Q: The target is DELTA-actitoxin-Aeq1b-like, from Gymnophiona, with the sequence: MASYIEEIVANTDSGRCVGIEIRNNSKYITLCKPSTYCESGCVFTPPGPTIPPGKKDYCVFTKTPNTACGSVGVLLYRFSNFSLAIMFSNPYDYLLYNINYGLYITDPSIEAGKPLFKSMYYDLAPTSYFQRTEIKRESRALVVTQENLRISATMSSNKKAIIKIDVDDLP

The starting binder is a nanobody, numbered sequentially along its chain: EVQLVESGGGLVQAGGSLGLSCSASGLEYRDSVLGWYRQAPGKQREFVARISSSLRANYADTVKGRFTISRDNAKNTVYLQMNSLKPEDTAVYYCSSVNPFGPEYWGQGTLVTVSS

Structure prediction before any mutation:
């Protein structure tokens, strides 16, 4: 069996982590020029520089070692004249906060940083190109669209959480 | 920088009442939770009460019905009204601030002594 995000995340020695797997099922676009922002925690396995048509890749974020903190941030990829932003929050204290994630297709000038994280976590209202949800009992799928693309995701709800993203062409 | 400053501690007789307050400055996140913990001599710090920015409160079983936590969001101040105090409530009381991301922040503590 090829190395998959589930095995990699399970073997990550961290009390809070988020693995992100992106499957690019498009025939036309390449995801490129990744960037990351960590509101809390750090990058453990960085995103690869490109995800060409028909390929998949992954990255892993963890909490800061030996701290009482979460794994929280944003992953950005560029494609065509857009950016795909993935916001994630695997919090430290599950009694107070739920796991949270979001998908955002936006303009190519956007930067992975605190303003983008805060807008995705707190401020942006849902649209066809931005969706966010808390994970309570069951994972909720998110779906965003722009022009001829559909980007969908699910997220598991545990200390070693996994976001699985599919990029698909619309008919 | 988050800073938490407690006040209101002191000596009180069993059965009495005491109000604590905590001024929080530098809170960056609107969904931060403020709370109170306490530590008696020779014991681990334990949860007392917490209150969300939407004013939902939770209490440790040992203080339910006797303690009331409240919060003024405009002043970023959290209060703990302690009634029907028992000698077992003697401890250093710490204010805390938690956000979904970490880390936790703590005040320096204020001593409450309940005499029999």
């Amino acid at each position: 069996m090829a190395s998959y995000i589930e095995e990699i995340v399970a073997n990550t020695d961290s009390g809070r982590c988020v693995g992100i797997e992106i499957r690019n099922n498009s025939k036309y676009i390449t995801l490129c020029k990744p960037s990351t922002y960590c509101e809390s925690g750090c990058v453990f396995t960085p995103p690869g520089p490109t995800i060409p048509p028909g390929k998949k890749d992954y990255c892993v974020f963890t909490k800061t070692p030996n701290t009482a903190c979460g794994s929280v941030g944003v992953l950005l990829y560029r494609f065509s004249n857009f950016s795909l932003a993935i916001m994630f929050s695997n919090p430290y204290d599950y009694l107070l906060y739920n796991i949270n994630y979001g998908l955002y297709i936006t303009d190519p000038s956007i930067e992975a940083g605190k303003p983008l994280f805060k807008s995705m976590y707190y401020d942006l209202a849902p649209t066809s190109y931005f969706q966010r949800t808390e994970i309570k009992r069951e994972s909720r799928a998110l779906v965003v669209t722009q022009e001829n693309l559909r980007i969908s995701a699910t997220m598991s709800s545990n200390k070693k959480a996994i976001i699985k993203i599919d990029v698909d062409d619309l008919p | 920088e988050v800073q938490l400053v407690e006040s209101g501690g002191g000596l009180v007789q069993a059965g009495g009442s005491l109000g604590l307050s905590c001024s929080a400055s530098g809170l960056e996140y609107r969904d931060s939770v403020l709370g109170w913990y306490r530590q008696a001599p020779g014991k681990q710090r334990e949860f007392v009460a917490r209150i969300s920015s939407s004013l939902r409160a939770n209490y440790a079983d040992t203080v339910k019905g006797r303690f009331t936590i409240s919060r003024d969001n405009a002043k970023n101040t959290v209060y703990l009204q302690m009634n029907s105090l028992k000698p077992e409530d003697t401890a250093v009381y710490y204010c805390s601030s938690v956000n979904p991301f970490g880390p936790e922040y703590w005040g320096q503590g204020t001593l409450v002594t309940v005499s029999s």

Where do they meet?

A: The structures and binding effects are all computed from modelled interfaces, not measured. The site joins a target loop carrying D93, L96 and Y97, a helical stretch from K114 to D123, and strand residues E39, S40 and V72. The binder's CDR1 lies along the helical stretch, R50 in CDR2 rests on target L96, and F101 in CDR3 nestles among target E39, V72, F117 and Y121.

Q: With that design as the reference, what do R50→T and P100→Y do?

A: They are predicted to impair binding severely. R50 lies against target L96, and P100 against target Y97 and Y121. Threonine has less reach than arginine and tyrosine needs more room than proline, but the variant cannot be placed reliably, and either mutation could be responsible.

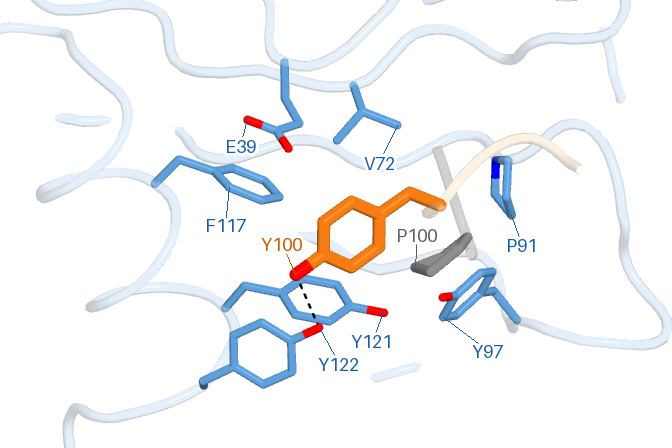
P100→Y near target Y97 and Y121, with the old side chain gray, the new one orange and target residues blue. Each close-up shows one of several predicted models, with close polar atoms joined by dashes; some don't hold up in repeat predictions, and the text doesn't count them.

Q: What about R50→I alone?

A: This too is predicted to impair binding greatly. Its new contacts are uncertain. Although isoleucine is hydrophobic, it may be too short to cover target L96 as arginine's long chain does.

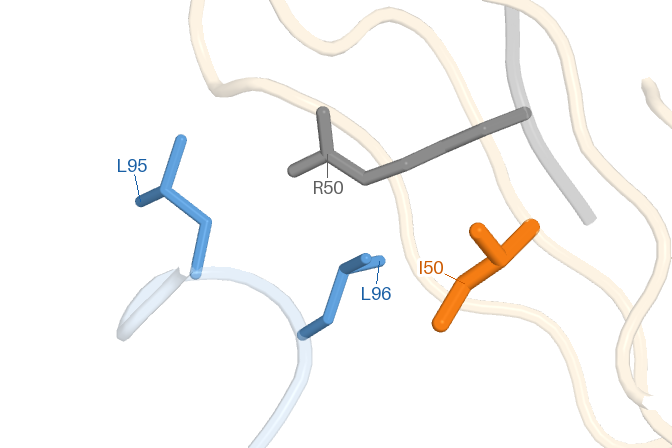
R50→I beside target L95 and L96.

Q: And V33→S with P100→Y?

A: Predicted binding is badly impaired, with no dependable pose. V33 in CDR1 touches target L96 and hydrogen-bonds through its backbone to Y97. Serine offers less nonpolar surface, and tyrosine may crowd proline's spot, but the trial cannot separate these effects.

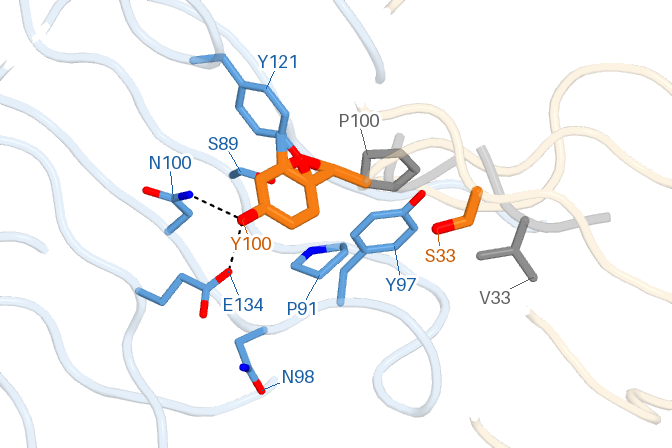
V33→S and P100→Y with target P91, Y97 and Y121.

Q: How do V33→I and R50→M fare?

A: The pair is predicted to impair binding sharply. Both original residues contact target L96, and where their replacements sit is unclear. Both replacements are hydrophobic, which suggests that this property alone is not enough around that leucine.

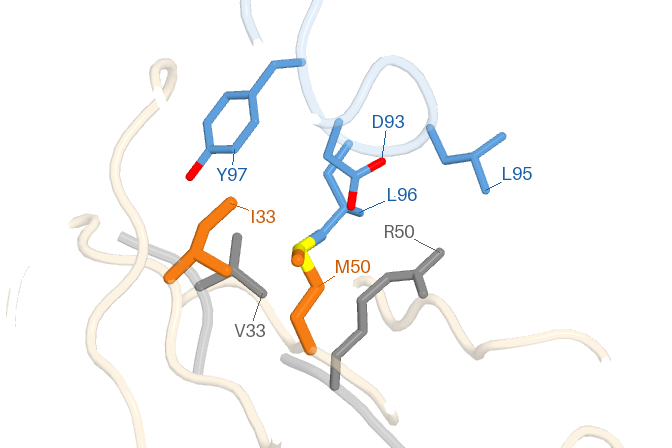
V33→I and R50→M near target L95, L96 and Y97.

Q: What happens with S32→N and S52→R?

A: They are predicted to improve binding, and both enter the reference. Binder position 32 only grazes target Y97, before and after. S52 in CDR2 has no stable contact, whereas R52 lies against target L96 and hydrogen-bonds to its backbone. That reach plausibly explains the gain, though neither mutation is tested alone. Meanwhile, binder R30 loses its hydrogen bond to the backbone of target Y122.

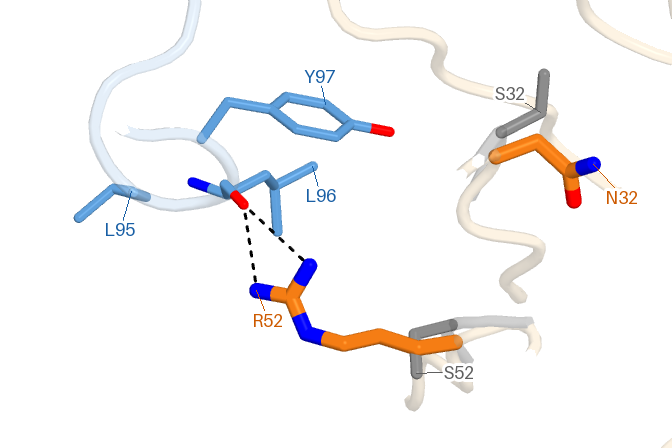
S32→N and S52→R with target L95, L96 and Y97.

Q: What does D31→F do in CDR1?

A: It is predicted to impair binding heavily. D31 hydrogen-bonds to target Y121 and Y122 and, through its backbone, to Y97. The variant's pose is unresolved, but a bulky ring unable to make those side-chain bonds probably suits this spot poorly.

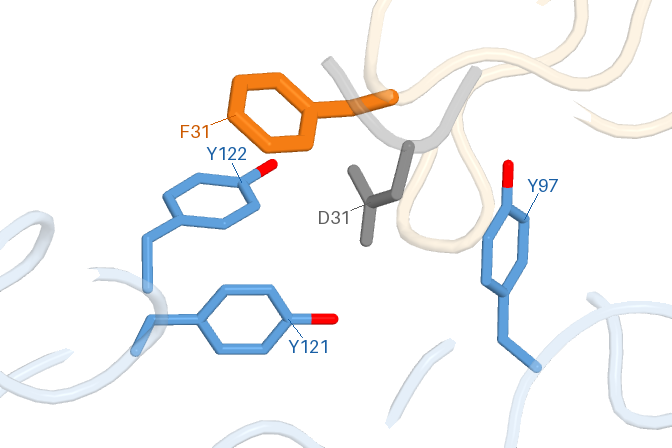
D31→F laid onto the earlier design's pose, near target Y97, Y121 and Y122.

Q: And D31→N with P103→G?

A: The combination is predicted to impair binding. N31 keeps aspartate's contacts, while G103 in CDR3 loses proline's packing against target C69. Binder V33 gains contacts with target Y97, and R52 a hydrogen bond to the backbone of target L95, yet these do not compensate. The cost may lie in the lost packing, a floppier loop or the missing charge.

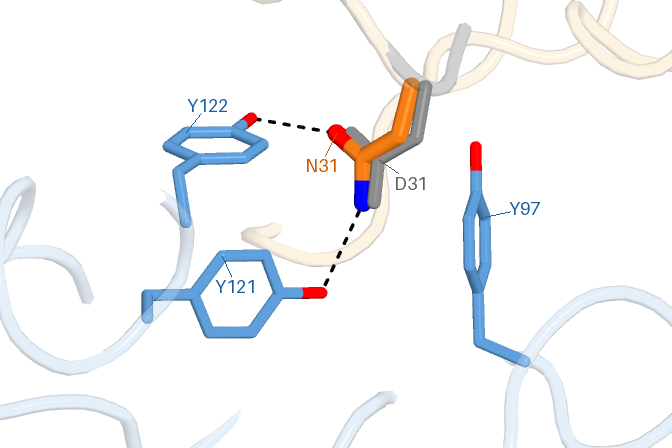
D31→N beside target Y97, Y121 and Y122.

Q: What comes of V98→K in CDR3?

A: Predicted binding is essentially unchanged, so the reference keeps valine. Lysine makes the same contact with target L96 and the same backbone hydrogen bond to Y97, its carbon chain apparently standing in for valine.

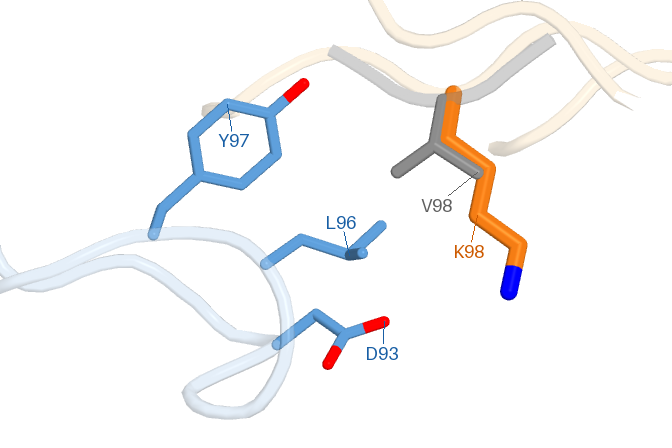
V98→K with target D93, L96 and Y97.

Q: How about N99→T and F101→Y?

A: Together they are predicted to impair binding severely, and no trustworthy pose emerges. N99 merely brushes target Y97, but F101 packs among target E39, V72, F117 and Y121, with its backbone bonded to S40 and G70. An added hydroxyl may not fit there, though threonine could also disturb the loop.

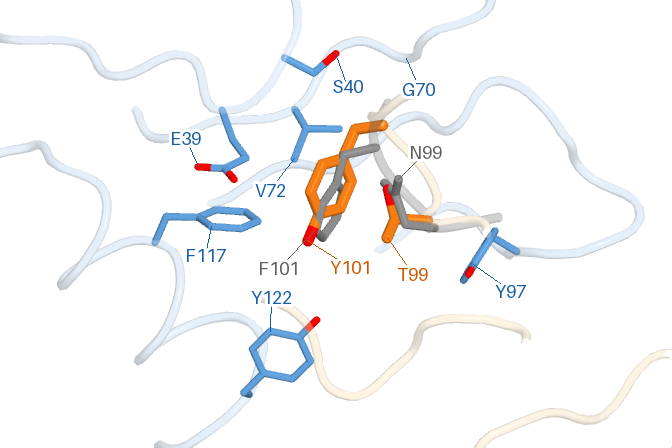
N99→T and F101→Y with target E39, V72, Y97 and F117.

Q: What about N32→L with P100→W?

A: These are predicted to impair binding by a wide margin. N32 skims target Y97, and P100 rests against it. The new arrangement is uncertain; tryptophan may be too large for proline's place, but leucine's share is unknown.

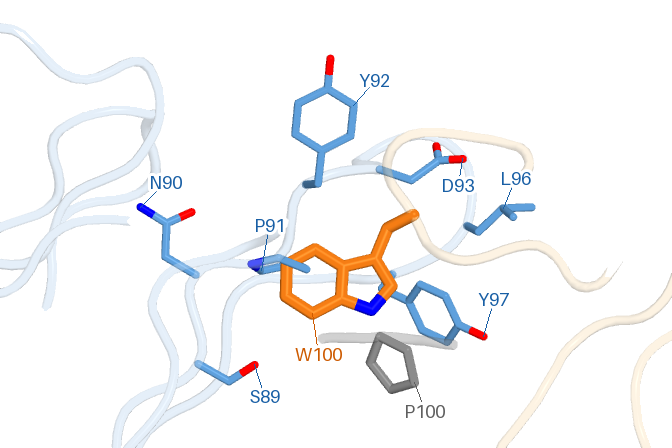
P100→W laid onto the earlier design's pose, near target P91, L96 and Y97.

Q: And Y29→K with D31→N?

A: Predicted binding is strongly impaired. Y29 in CDR1 hydrogen-bonds to target E39 and lies against E39 and K118. Lysine removes the ring and may bring positive charge near target K114 and K118. Without a reliable pose that remains an inference, and D31→N may contribute.

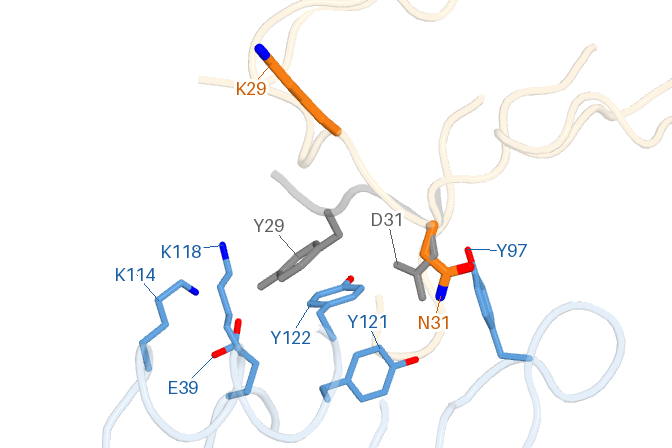
Y29→K and D31→N laid onto the earlier design's pose, with target E39, K114, K118 and Y122.

Q: What does G102→Q do?

A: This CDR3 mutation is predicted to improve binding and joins the reference. Glycine lightly touches target A68 and C69, and glutamine only A68. Binder Y29 gains a hydrogen bond to target K114, while F101 loses its backbone bond to target G70. These contacts do not clearly explain the gain.

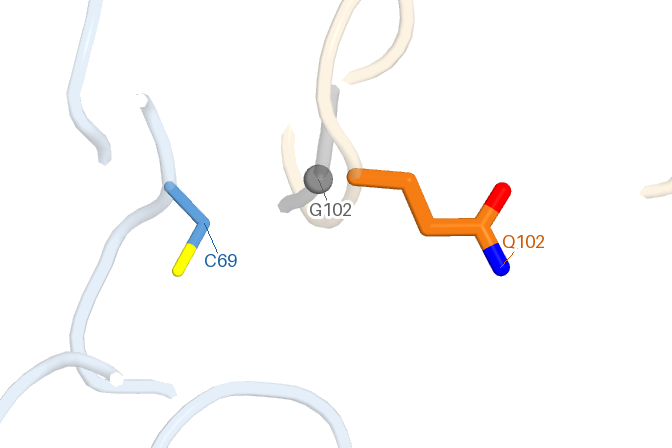
G102→Q beside target C69.

Q: How do R30→S and F101→N turn out?

A: They are predicted to impair binding greatly, leaving the pose in doubt. R30 leans on target Y122 and forms a salt bridge with D123, which serine cannot make. Small, polar asparagine is also unlikely to fill F101's largely hydrophobic niche. Either loss could matter.

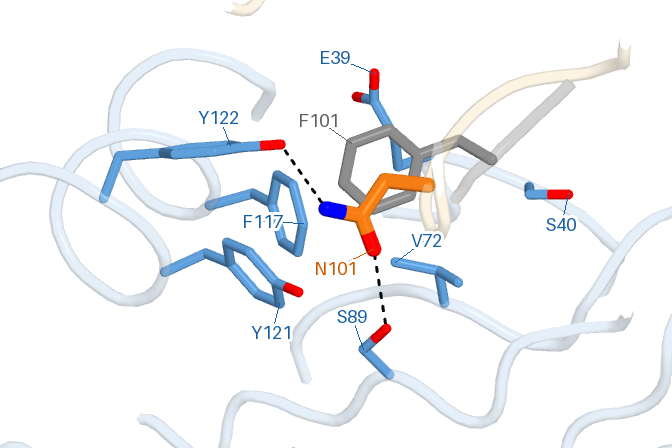
F101→N among target E39, V72, F117 and Y121.

Q: What if V98→K comes with E104→R?

A: This pair is predicted to improve binding, and both mutations pass into the reference. K98 preserves valine's contacts. E104 in CDR3, close to the like-charged target D93 in the starting design, has no lasting contact going into this trial, whereas R104 forms a salt bridge with D93. Binder R30 also regains its bond to the backbone of target Y122. Since V98→K alone is neutral in an earlier reference, the charge reversal is the likelier cause.

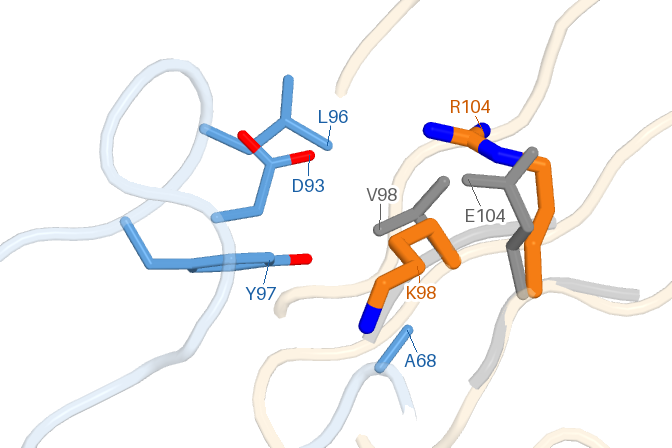
V98→K and E104→R with target D93, L96 and Y97.

Q: What about R30→H and P100→K?

A: The prediction is that they impair binding severely, and their contacts cannot be assigned. Shorter, mostly neutral histidine probably gives up R30's salt bridge to target D123, while lysine replaces the compact proline ring against target Y97 with a flexible, charged chain.

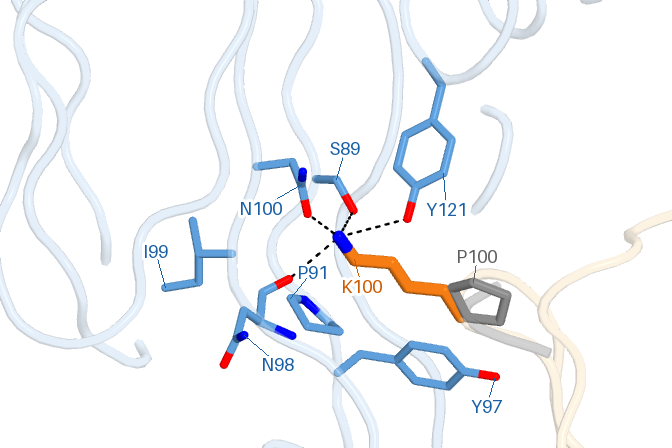
P100→K near target P91, Y97 and Y121.

Q: And S54→D with A57→T?

A: They are predicted to leave binding about the same, and neither is kept. These CDR2 positions make no persistent target contact before or after, which probably explains their tolerance.

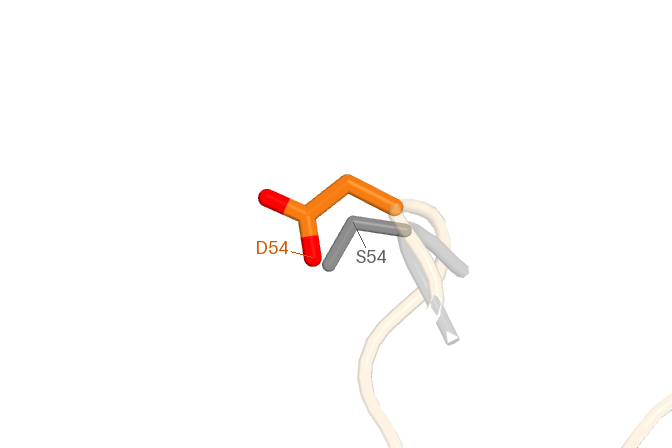
S54→D, with no target residue close enough to be drawn.

Q: Which design is best overall?

A: It carries S32→N, S52→R, V98→K, G102→Q and E104→R. Together these are predicted to improve binding greatly over the start, with a confidently modelled interface. Its sequence is: EVQLVESGGGLVQAGGSLGLSCSASGLEYRDNVLGWYRQAPGKQREFVARIRSSLRANYADTVKGRFTISRDNAKNTVYLQMNSLKPEDTAVYYCSSKNPFQPRYWGQGTLVTVSS

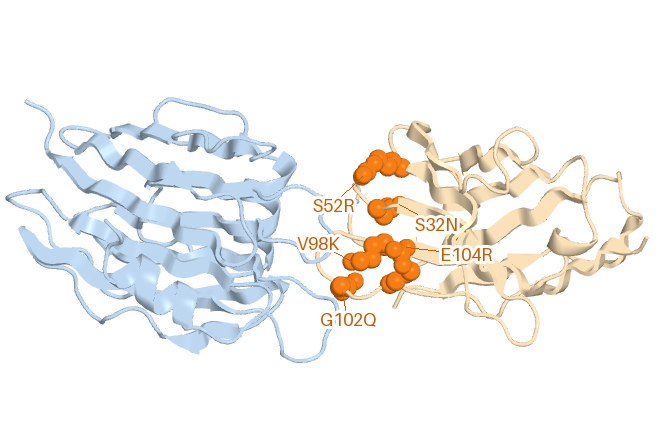
The whole final complex, with the target pale blue, the binder pale orange and side chains that differ from the start as orange spheres.

Q: What does this target want from a binder?

A: Around the target's loop, the predictions favor long, positively charged side chains: binder R50 and R52 against target L96, and binder R104 paired with target D93. Binder position 98 accepts valine or lysine. In CDR1, they favor aromatic Y29 by target E39 and K118, positive R30 by D123, and small, acidic D31 bonded to Y121 and Y122. In CDR3, they favor compact P100 on target Y97, nonpolar F101 by V72 and F117, P103 on C69 and, for unclear reasons, glutamine at 102.

They argue against shortening binder R50, putting a bulky ring at 31, enlarging P100 or making F101 more polar, although the evidence at 100 and 101 comes only from paired mutations.